# Notebook: a nanobody against an ApaG domain-containing protein

One glutamate stands out on this target: an acidic side chain on a strand, with a tyrosine and a leucine close by in sequence. A binder that covers this patch has to satisfy a negative charge and cover greasy and aromatic surface at the same time.

The target is an ApaG domain-containing protein from Alphaproteobacteria, possibly one domain of it: MYCNDDFATERDNGIVISVYNELLNEKAVGDEFCWGYYLRIENNSPDKISLLGRKISITDVKGRQVSVASEGFGGELPELEPGEVFEFEDYATSKASAVLCGSCKIANDRHEIKDIRLPVLSLIANDNGRVLN

The binder is a nanobody, numbered sequentially along the chain shown. The starting design: DVQLVESGGGVVQPGGSLRLSCVASGYTFSLYGFGWYRQAPGKEREKVAHIMKRGNTFYADSAKGRFTISRDESKNTVYLQMNSLRPEDTAAYYCRAPSLSSLKLYWGQGTLVTVSS

Here is the predicted structure of the unmutated complex.
Amino acid sequence: MYCNDDFATERDNGIVISVYNELLNEKAVGDEFCWGYYLRIENNSPDKISLLGRKISITDVKGRQVSVASEGFGGELPELEPGEVFEFEDYATSKASAVLCGSCKIANDRHEIKDIRLPVLSLIANDNGRVLN
Amino acid sequence: DVQLVESGGGVVQPGGSLRLSCVASGYTFSLYGFGWYRQAPGKEREKVAHIMKRGNTFYADSAKGRFTISRDESKNTVYLQMNSLRPEDTAAYYCRAPSLSSLKLYWGQGTLVTVSS
Repeated sequence: MYCNDDFATERDNGIVISVYNELLNEKAVGDEFCWGYYLRIENNSPDKISLLGRKISITDVKGRQVSVASEGFGGELPELEPGEVFEFEDYATSKASAVLCGSCKIANDRHEIKDIRLPVLSLIANDNGRVLN
Repeated sequence: DVQLVESGGGVVQPGGSLRLSCVASGYTFSLYGFGWYRQAPGKEREKVAHIMKRGNTFYADSAKGRFTISRDESKNTVYLQMNSLRPEDTAAYYCRAPSLSSLKLYWGQGTLVTVSS
């Protein structure tokens, strides 16, 4: 049995964000690779938080960048009590190996809004001799 | 503990069909996507198909048009329907899924598919 990539994790004042990514198509379809990502957000703060949305930016090895900001998560605005967890999956595309960055926008009970940085993800396509490191 | 158990492998002639099953236990099936992978002797493990929890499907070029991934929530099972099998499809086939509660990636033990020429 083989174990692949571990989750990458970022922590910010009791908010814990873990992300795992994987290539969903083995070869580029048309001009693009599809990358799945799995997002886990855990509220280990003493406050209830609301998940308002996210911004995802993908920059490939040639410097081509695409940014997408989304309200909510799959049409929901999740609310997390202390100790609660939200899990989300989505996908993104790129023309080559890339880096995925982003942030999650949250609000607490006092309506203070904050952007929490997502872990940086390396999206490595196996294209016969070029990989990001 | 999370377990993934594959079944449905066997020996089949070229042009034949097999349906692989992956039964998942030890977590909430509906929260996760699942992937099918294969490894031929002497080769690296490669992804064959993926199904997201929302039902979106993705396929390797080698599988498109011949393989179909699906899921049955009532049986906690992911399927890989393999049609028009070729000798180069001979491999051990593995089911894979993350567990976000444990932050681990789980693999099944594998099921062997042999396509005799």

Every structure and every ranking here is computed; nothing has been measured. "Higher" and "lower" refer to predicted binding, always against the current lead.

The glutamate is the target's E22. In the starting model, binder K47 and R96 form salt bridges with it, while Y37 and H50 hydrogen-bond to it. Around this charged center, binder F58 covers target L24, C34 and Y91, and the CDR3 residues P98, L100, L103 and L105 cover a surface that includes target F7, Y20 and Y38. At another edge, binder R54 pairs with target D90.

## R96Y with L100R

Both edits fall in CDR3. R96 hydrogen-bonds to target Y20 and forms a salt bridge with E22. L100 lies against target F7, Y38, R40 and E87, and its backbone hydrogen-bonds to R40.

The variant ranks lower in predicted binding, so the starting design remains the current lead. The model gives no reliable placement for either new side chain. Losing a positive charge near E22 and placing one near R40 could both hurt, but the pair can't be separated.

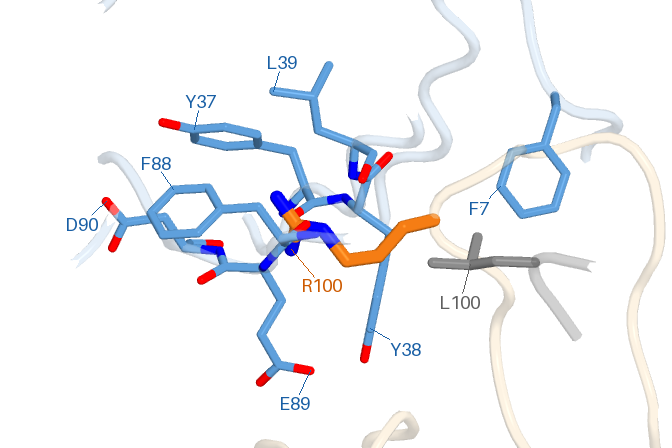
Close-up of L100R laid onto the earlier design's pose, with the old side chain gray, the new one orange and target residues including F7, Y38 and L39 blue. Only one of the repeated predictions is pictured each time, with dashes for its possible hydrogen bonds; only those that persist from model to model count as bonds in the text.

## S101F

S101, next door in CDR3, only grazes target R40 and E87. The edit swaps a small polar side chain for a large aromatic one.

Predicted binding ranks level with the current lead, which stays in place. F101 now rests against target E87. An aromatic ring probably gains little from a charged carboxylate, which would fit the flat result.

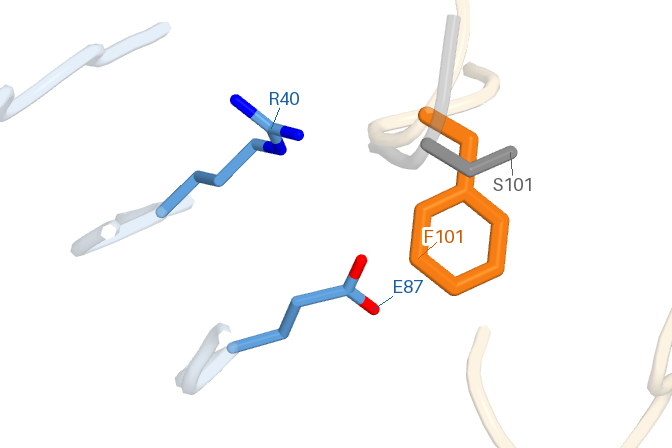
Close-up of S101F, with target R40 and E87.

## N56Y

N56 sits in CDR2, where it makes only slight contact with target Y91. The edit puts an aromatic ring in place of a short amide.

This variant ranks higher in the model's estimate and becomes the current lead. Y56 now lies against target Y91. The likely gain is aromatic and nonpolar contact that asparagine is too small and polar to supply.

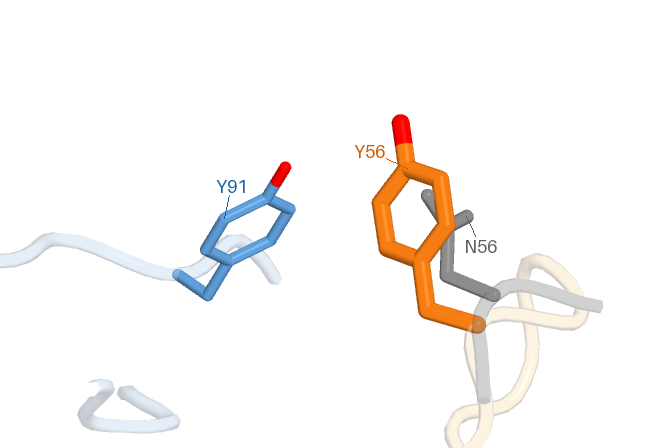
Close-up of N56Y, with target Y91.

## R54Y

R54, also in CDR2, holds a salt bridge with target D90. Tyrosine keeps the bulk but gives up the charge.

The prediction ranks it lower, and the N56Y design stays the current lead. Y54 finds no lasting contact on the target, and neighboring Y56 loses its contact with target Y91. The simplest inference is that a neutral side chain can't replace the charge pairing with D90.

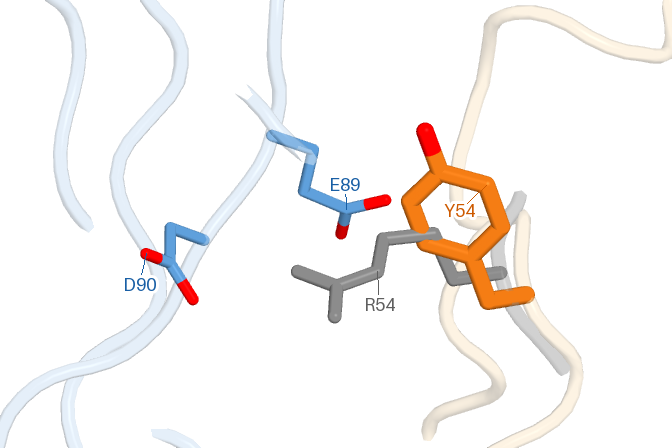
Close-up of R54Y, with target E89 and D90.

## L100Q

In the current lead, L100 reaches target F7, S18, V19, Y20, Y38, L39 and R40. Glutamine is similar in length but polar.

Here the modelled binding ranks far lower, and the current lead is unchanged. The new side chain has no dependable placement, so there are no contacts to interpret. A polar amide is probably a poor substitute for leucine against so much nonpolar and aromatic surface.

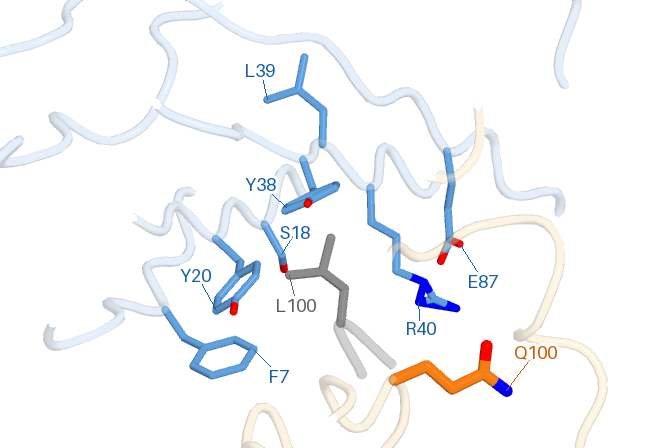
Close-up of L100Q laid onto the earlier design's pose, with target residues including F7, Y20, Y38 and L39.

## G33L

G33 is in CDR1 and has no side chain to offer; it grazes target Y38 and E89. Leucine adds a branched nonpolar group.

The variant is predicted to rank higher and becomes the current lead. L33 lies against target Y20, G36, Y37, Y38 and E89, and its backbone hydrogen-bonds to E89. The whole pose shifts: binder Y32 now meets E89 and D61 forms a salt bridge with target K27, while H50 loses its hydrogen bond to Y38. Added nonpolar contact with the tyrosines is a plausible cause, though the shift means L33 may not act alone.

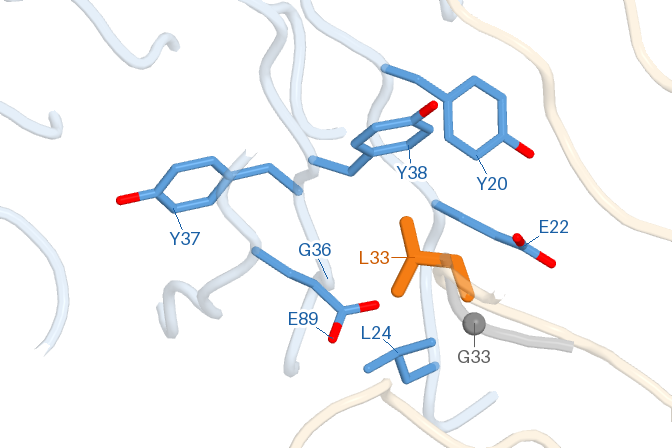
Close-up of G33L, with target residues including Y20, Y37, Y38 and E89.

## M52R with L100S

M52 in CDR2 covers target L24, E89, D90 and Y91. L100 still spans the surface from F7 to R40, with its backbone now hydrogen-bonded to Y38. One edit introduces a positive charge; the other cuts a leucine down to a small polar side chain.

Together they rank far lower in predicted binding, leaving the G33L design as the current lead. Neither new residue is placed reliably. Serine would leave much of L100's nonpolar contact unfilled, but the share owed to M52R is unknown.

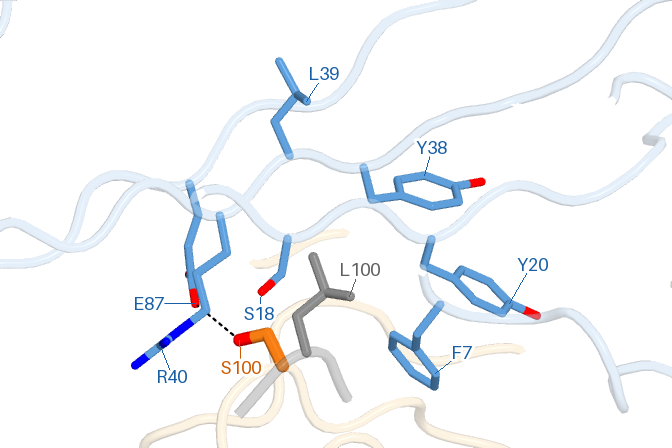
Close-up of L100S, with target residues including F7, Y20, Y38 and L39.

## L105Y

L105, near the end of CDR3, rests against target F7 and Y20. Tyrosine is larger and carries a hydroxyl.

The computed ranking is lower, and the current lead holds. Y105 keeps both contacts and adds a hydrogen bond to target D6, while binder K47 loses its contact with E26. The extra bond evidently doesn't pay for the change; the added bulk may fit less well here.

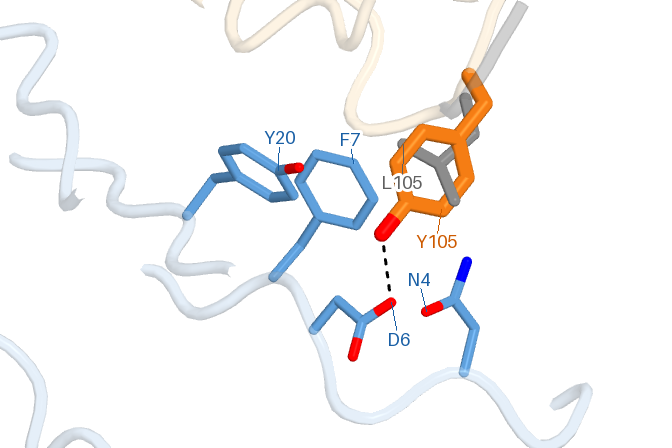
Close-up of L105Y, with target N4, D6, F7 and Y20.

## L103P with L105D

L103 lies against target F7, and L105 against F7 and Y20. The edits bring in a rigid proline and a negative charge.

The pair ranks far lower by prediction, and the current lead remains. No trustworthy placement emerges for either residue. A charged aspartate is an unlikely partner for F7, but the proline could be equally to blame.

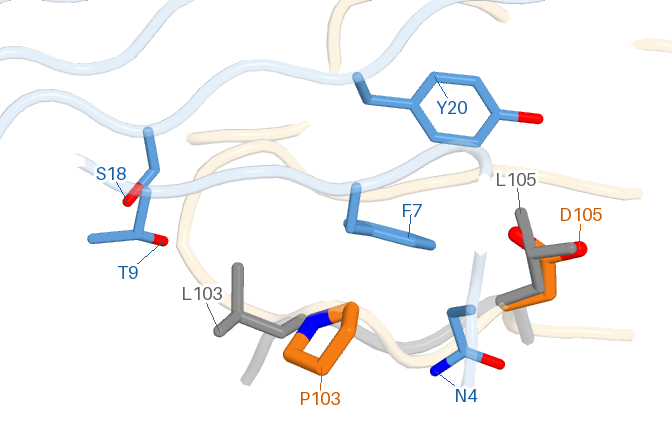
Close-up of L103P and L105D laid onto the earlier design's pose, with target residues including F7, S18 and Y20.

## L105W

The same L105, in contact with target F7 and Y20, is now exchanged for the largest aromatic side chain.

Predicted binding ranks far lower, and the current lead doesn't change. The model can't settle where W105 goes. Since tryptophan is largely nonpolar, size is the likelier problem.

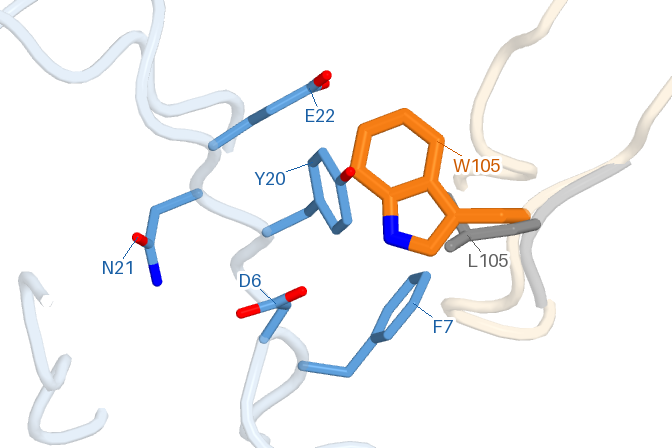
Close-up of L105W laid onto the earlier design's pose, with target residues including D6, F7 and Y20.

## L105Q

Glutamine at 105 keeps roughly leucine's size but replaces its nonpolar end with an amide, again facing target F7 and Y20.

This variant, too, is modelled to rank far lower, so the G33L design is still the current lead. The new side chain's position is uncertain. With size nearly matched, polarity is the natural suspect.

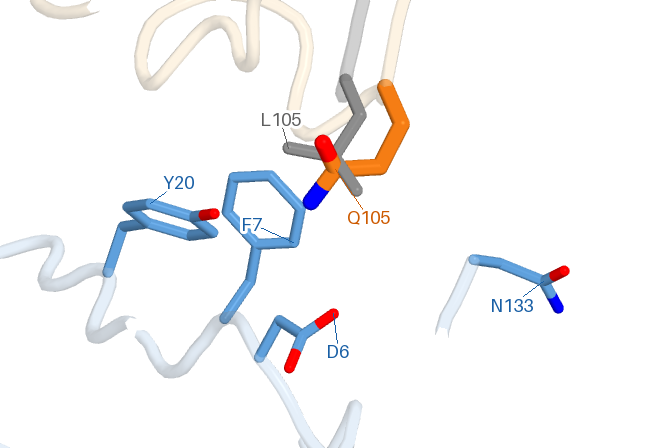
Close-up of L105Q, with target residues including D6, F7 and Y20.

## L33G with P98V

L33 returns to the original glycine, giving up its side-chain contacts with target Y20, Y37, Y38 and E89. In CDR3, P98, which touches target F7, Y20 and Y38, becomes valine.

The double variant ranks higher in predicted binding and becomes the current lead. V98 touches the same three target residues as P98 did, and G33 keeps its backbone hydrogen bond to E89. Elsewhere, binder Y32 gains a hydrogen bond to target E87 and H50 regains one to Y38, while H50 loses its bond to E22 and R96 its bond to Y20. These mixed changes don't explain the gain, and neither edit can claim it alone.

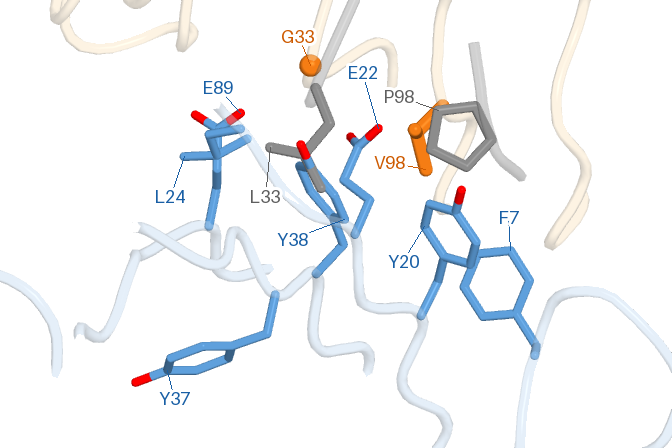
Close-up of L33G and P98V, with target residues including F7, Y20, Y38 and E89.

## H50Y

H50 in CDR2 rests against target L24 and hydrogen-bonds to Y38. Tyrosine is bulkier and still able to hydrogen-bond.

It is expected to rank lower, and the current lead stays. Y50 bonds to both E22 and Y38, yet G33 loses its backbone bond to E89 and K47 its contact with L24. The larger ring may disturb its surroundings, but the contact list alone doesn't settle the matter.

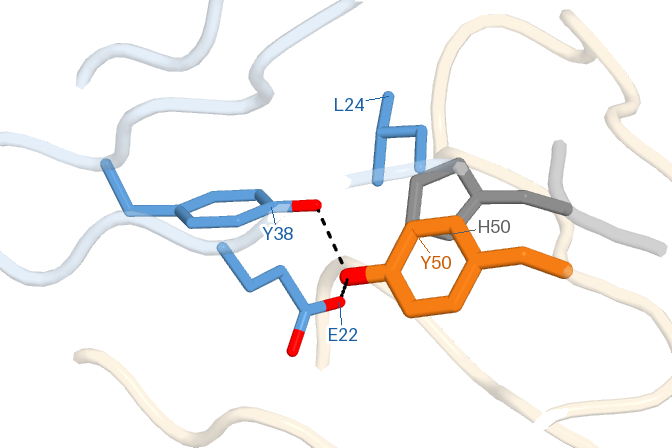
Close-up of H50Y, with target E22, L24 and Y38.

## Y56R with L103N

Y56 lies against target Y91; L103 lies against F7, S18 and R40. The edits exchange an aromatic for a positive charge and a leucine for a polar amide.

The pair ranks lower in the computed comparison, and the current lead is kept. R56 still touches Y91 and hydrogen-bonds to it, but N103 reaches only F7. The salt bridge from R54 to D90 also goes, as does L100's backbone bond to R40. Positive R56 may repel nearby R54, though L103N could matter just as much.

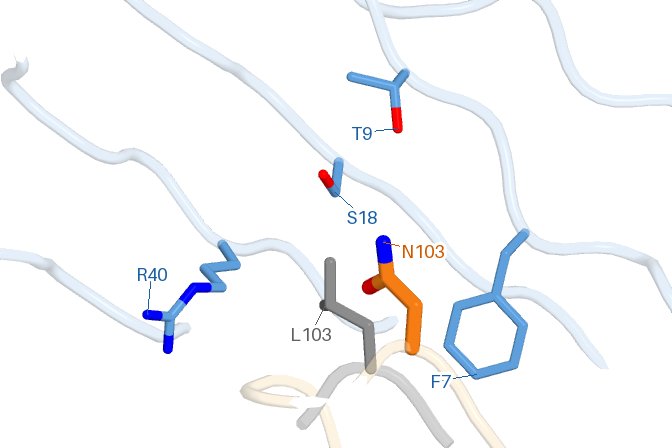
Close-up of L103N, with target F7, T9, S18 and R40.

## Y56F

This edit removes only the hydroxyl from Y56, whose ring lies against target Y91.

Predicted binding ranks about even, and the current lead is retained. F56 keeps the contact with Y91. The ring, not the hydroxyl, therefore seems to do the work.

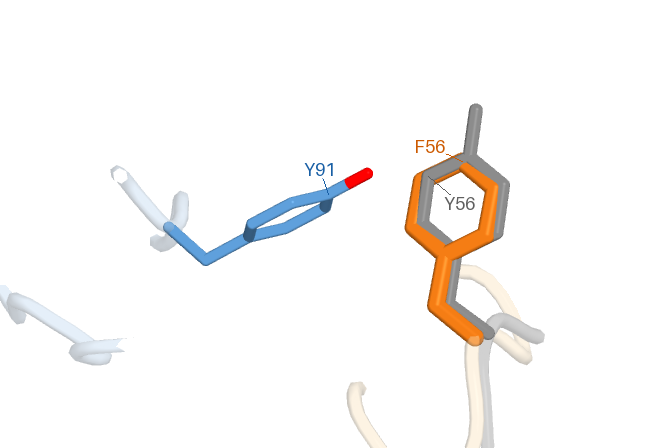
Close-up of Y56F, with target Y91.

## F58V with R96Y

F58 in CDR2 covers target L24, C34 and Y91, while R96 forms its salt bridge with E22. Valine is much smaller than phenylalanine, and tyrosine has no positive charge.

The variant is predicted to rank lower, so the current lead stands. V58 reaches L24 and N25 but no longer C34 or Y91. Y96 hydrogen-bonds to E22 in place of the salt bridge, and Y37 loses its own bond to E22. Lost nonpolar coverage and lost charge pairing are both reasonable causes, and they remain entangled.

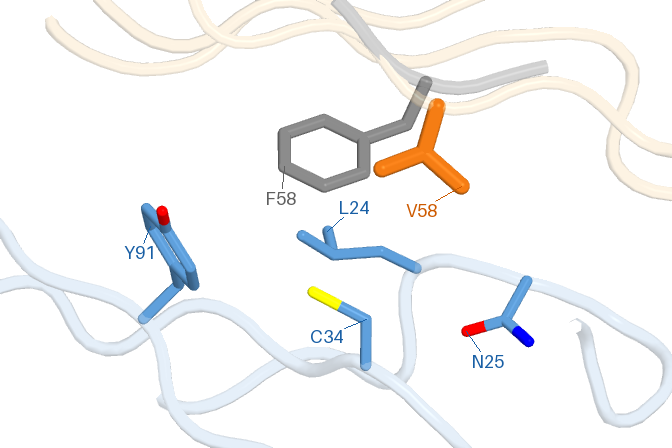
Close-up of F58V, with target L24, N25, C34 and Y91.

## Y59R

Y59 sits at the margin of CDR2 and just grazes target N25. Arginine is longer and positively charged.

The model ranks it level with the current lead, which is kept. R59 settles on no target residue, though binder W107 now touches target Y2. A side chain that contributes little before or after would be expected to matter little.

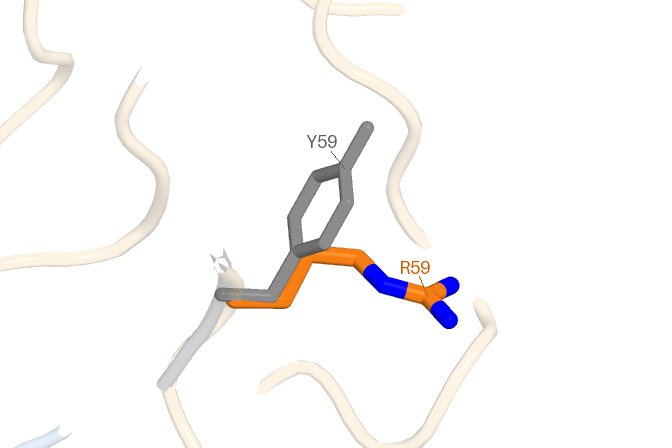
Close-up of Y59R, where no target residue is close enough to be drawn.

## L103Y with L105H

L103 touches target F7, S18 and R40, and L105 touches Y20. Both leucines become aromatic side chains that can hydrogen-bond.

Predicted binding ranks lower, and the current lead is unchanged. Y103 gains hydrogen bonds to S18 and R40, and H105 gains one to D6, but Y37 loses its bond to E22 and V98 its contact with Y38. The new polar contacts apparently don't compensate for what two leucines provided, though the pair hides which edit costs more.

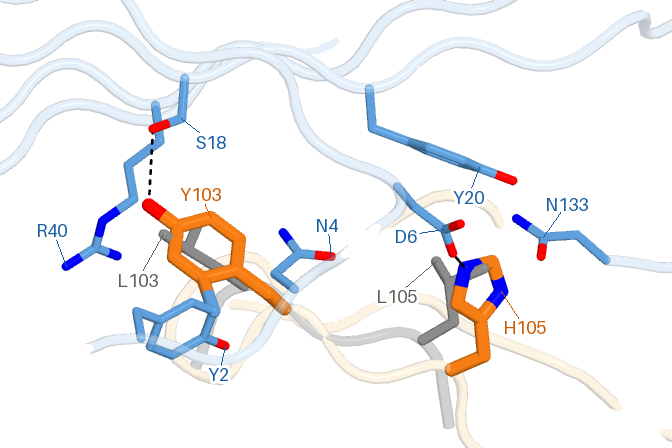
Close-up of L103Y and L105H, with target residues including D6, S18, Y20 and R40.

## The best design

The best design overall is the one that arose from L33G with P98V. It differs from the start by N56Y and P98V, with glycine back at 33, and it ranks far higher than the start in predicted binding: DVQLVESGGGVVQPGGSLRLSCVASGYTFSLYGFGWYRQAPGKEREKVAHIMKRGYTFYADSAKGRFTISRDESKNTVYLQMNSLRPEDTAAYYCRAVSLSSLKLYWGQGTLVTVSS

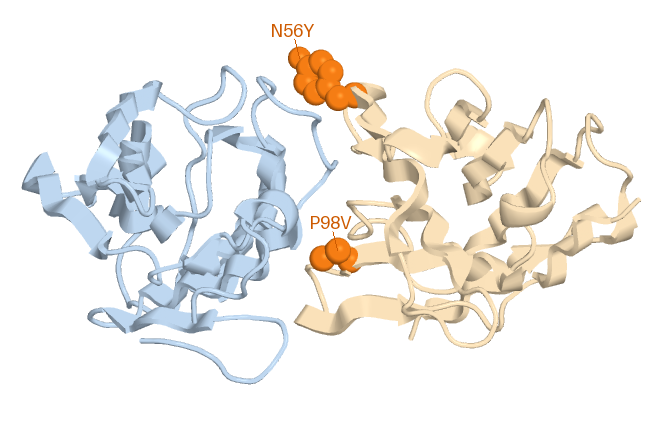
The whole final complex, with the target pale blue, the binder pale orange and the side chains that differ from the start as orange spheres.

## What this target wants from a binder

The predictions favor a nonpolar CDR3 surface against target F7, Y20 and Y38. Leucine at 105 is the best supported choice: tyrosine, tryptophan and glutamine each rank lower on their own, so neither more bulk nor more polarity helps. Leucine at 100 is also favored. Glutamine alone ranks far lower there, and arginine and serine do poorly within pairs. Leucine at 103 looks worth keeping, but it was only ever changed alongside another residue.

Near target E22, the models favor positive charge from K47 and R96. The evidence for R96 is suggestive only, since both tyrosine variants carried a second edit; K47 was never changed. H50 is better left as histidine than made tyrosine. R54 should keep its charge for target D90.

Against target Y91, position 56 wants an aromatic ring, and tyrosine and phenylalanine serve equally well. F58 probably belongs to the same nonpolar contact, although its only replacement was paired.

Position 33 stays open. Leucine helped in one background, while glycine came back together with P98V in a better design, so the two should be compared again with valine at 98. Positions 59 and 101 offer little leverage in the edits tried.

What to avoid is polar or charged replacements in the leucine patch, oversized rings at 105, and the loss of charge facing D90. A new hydrogen bond is no guarantee of a better prediction: several variants gained one and still ranked lower.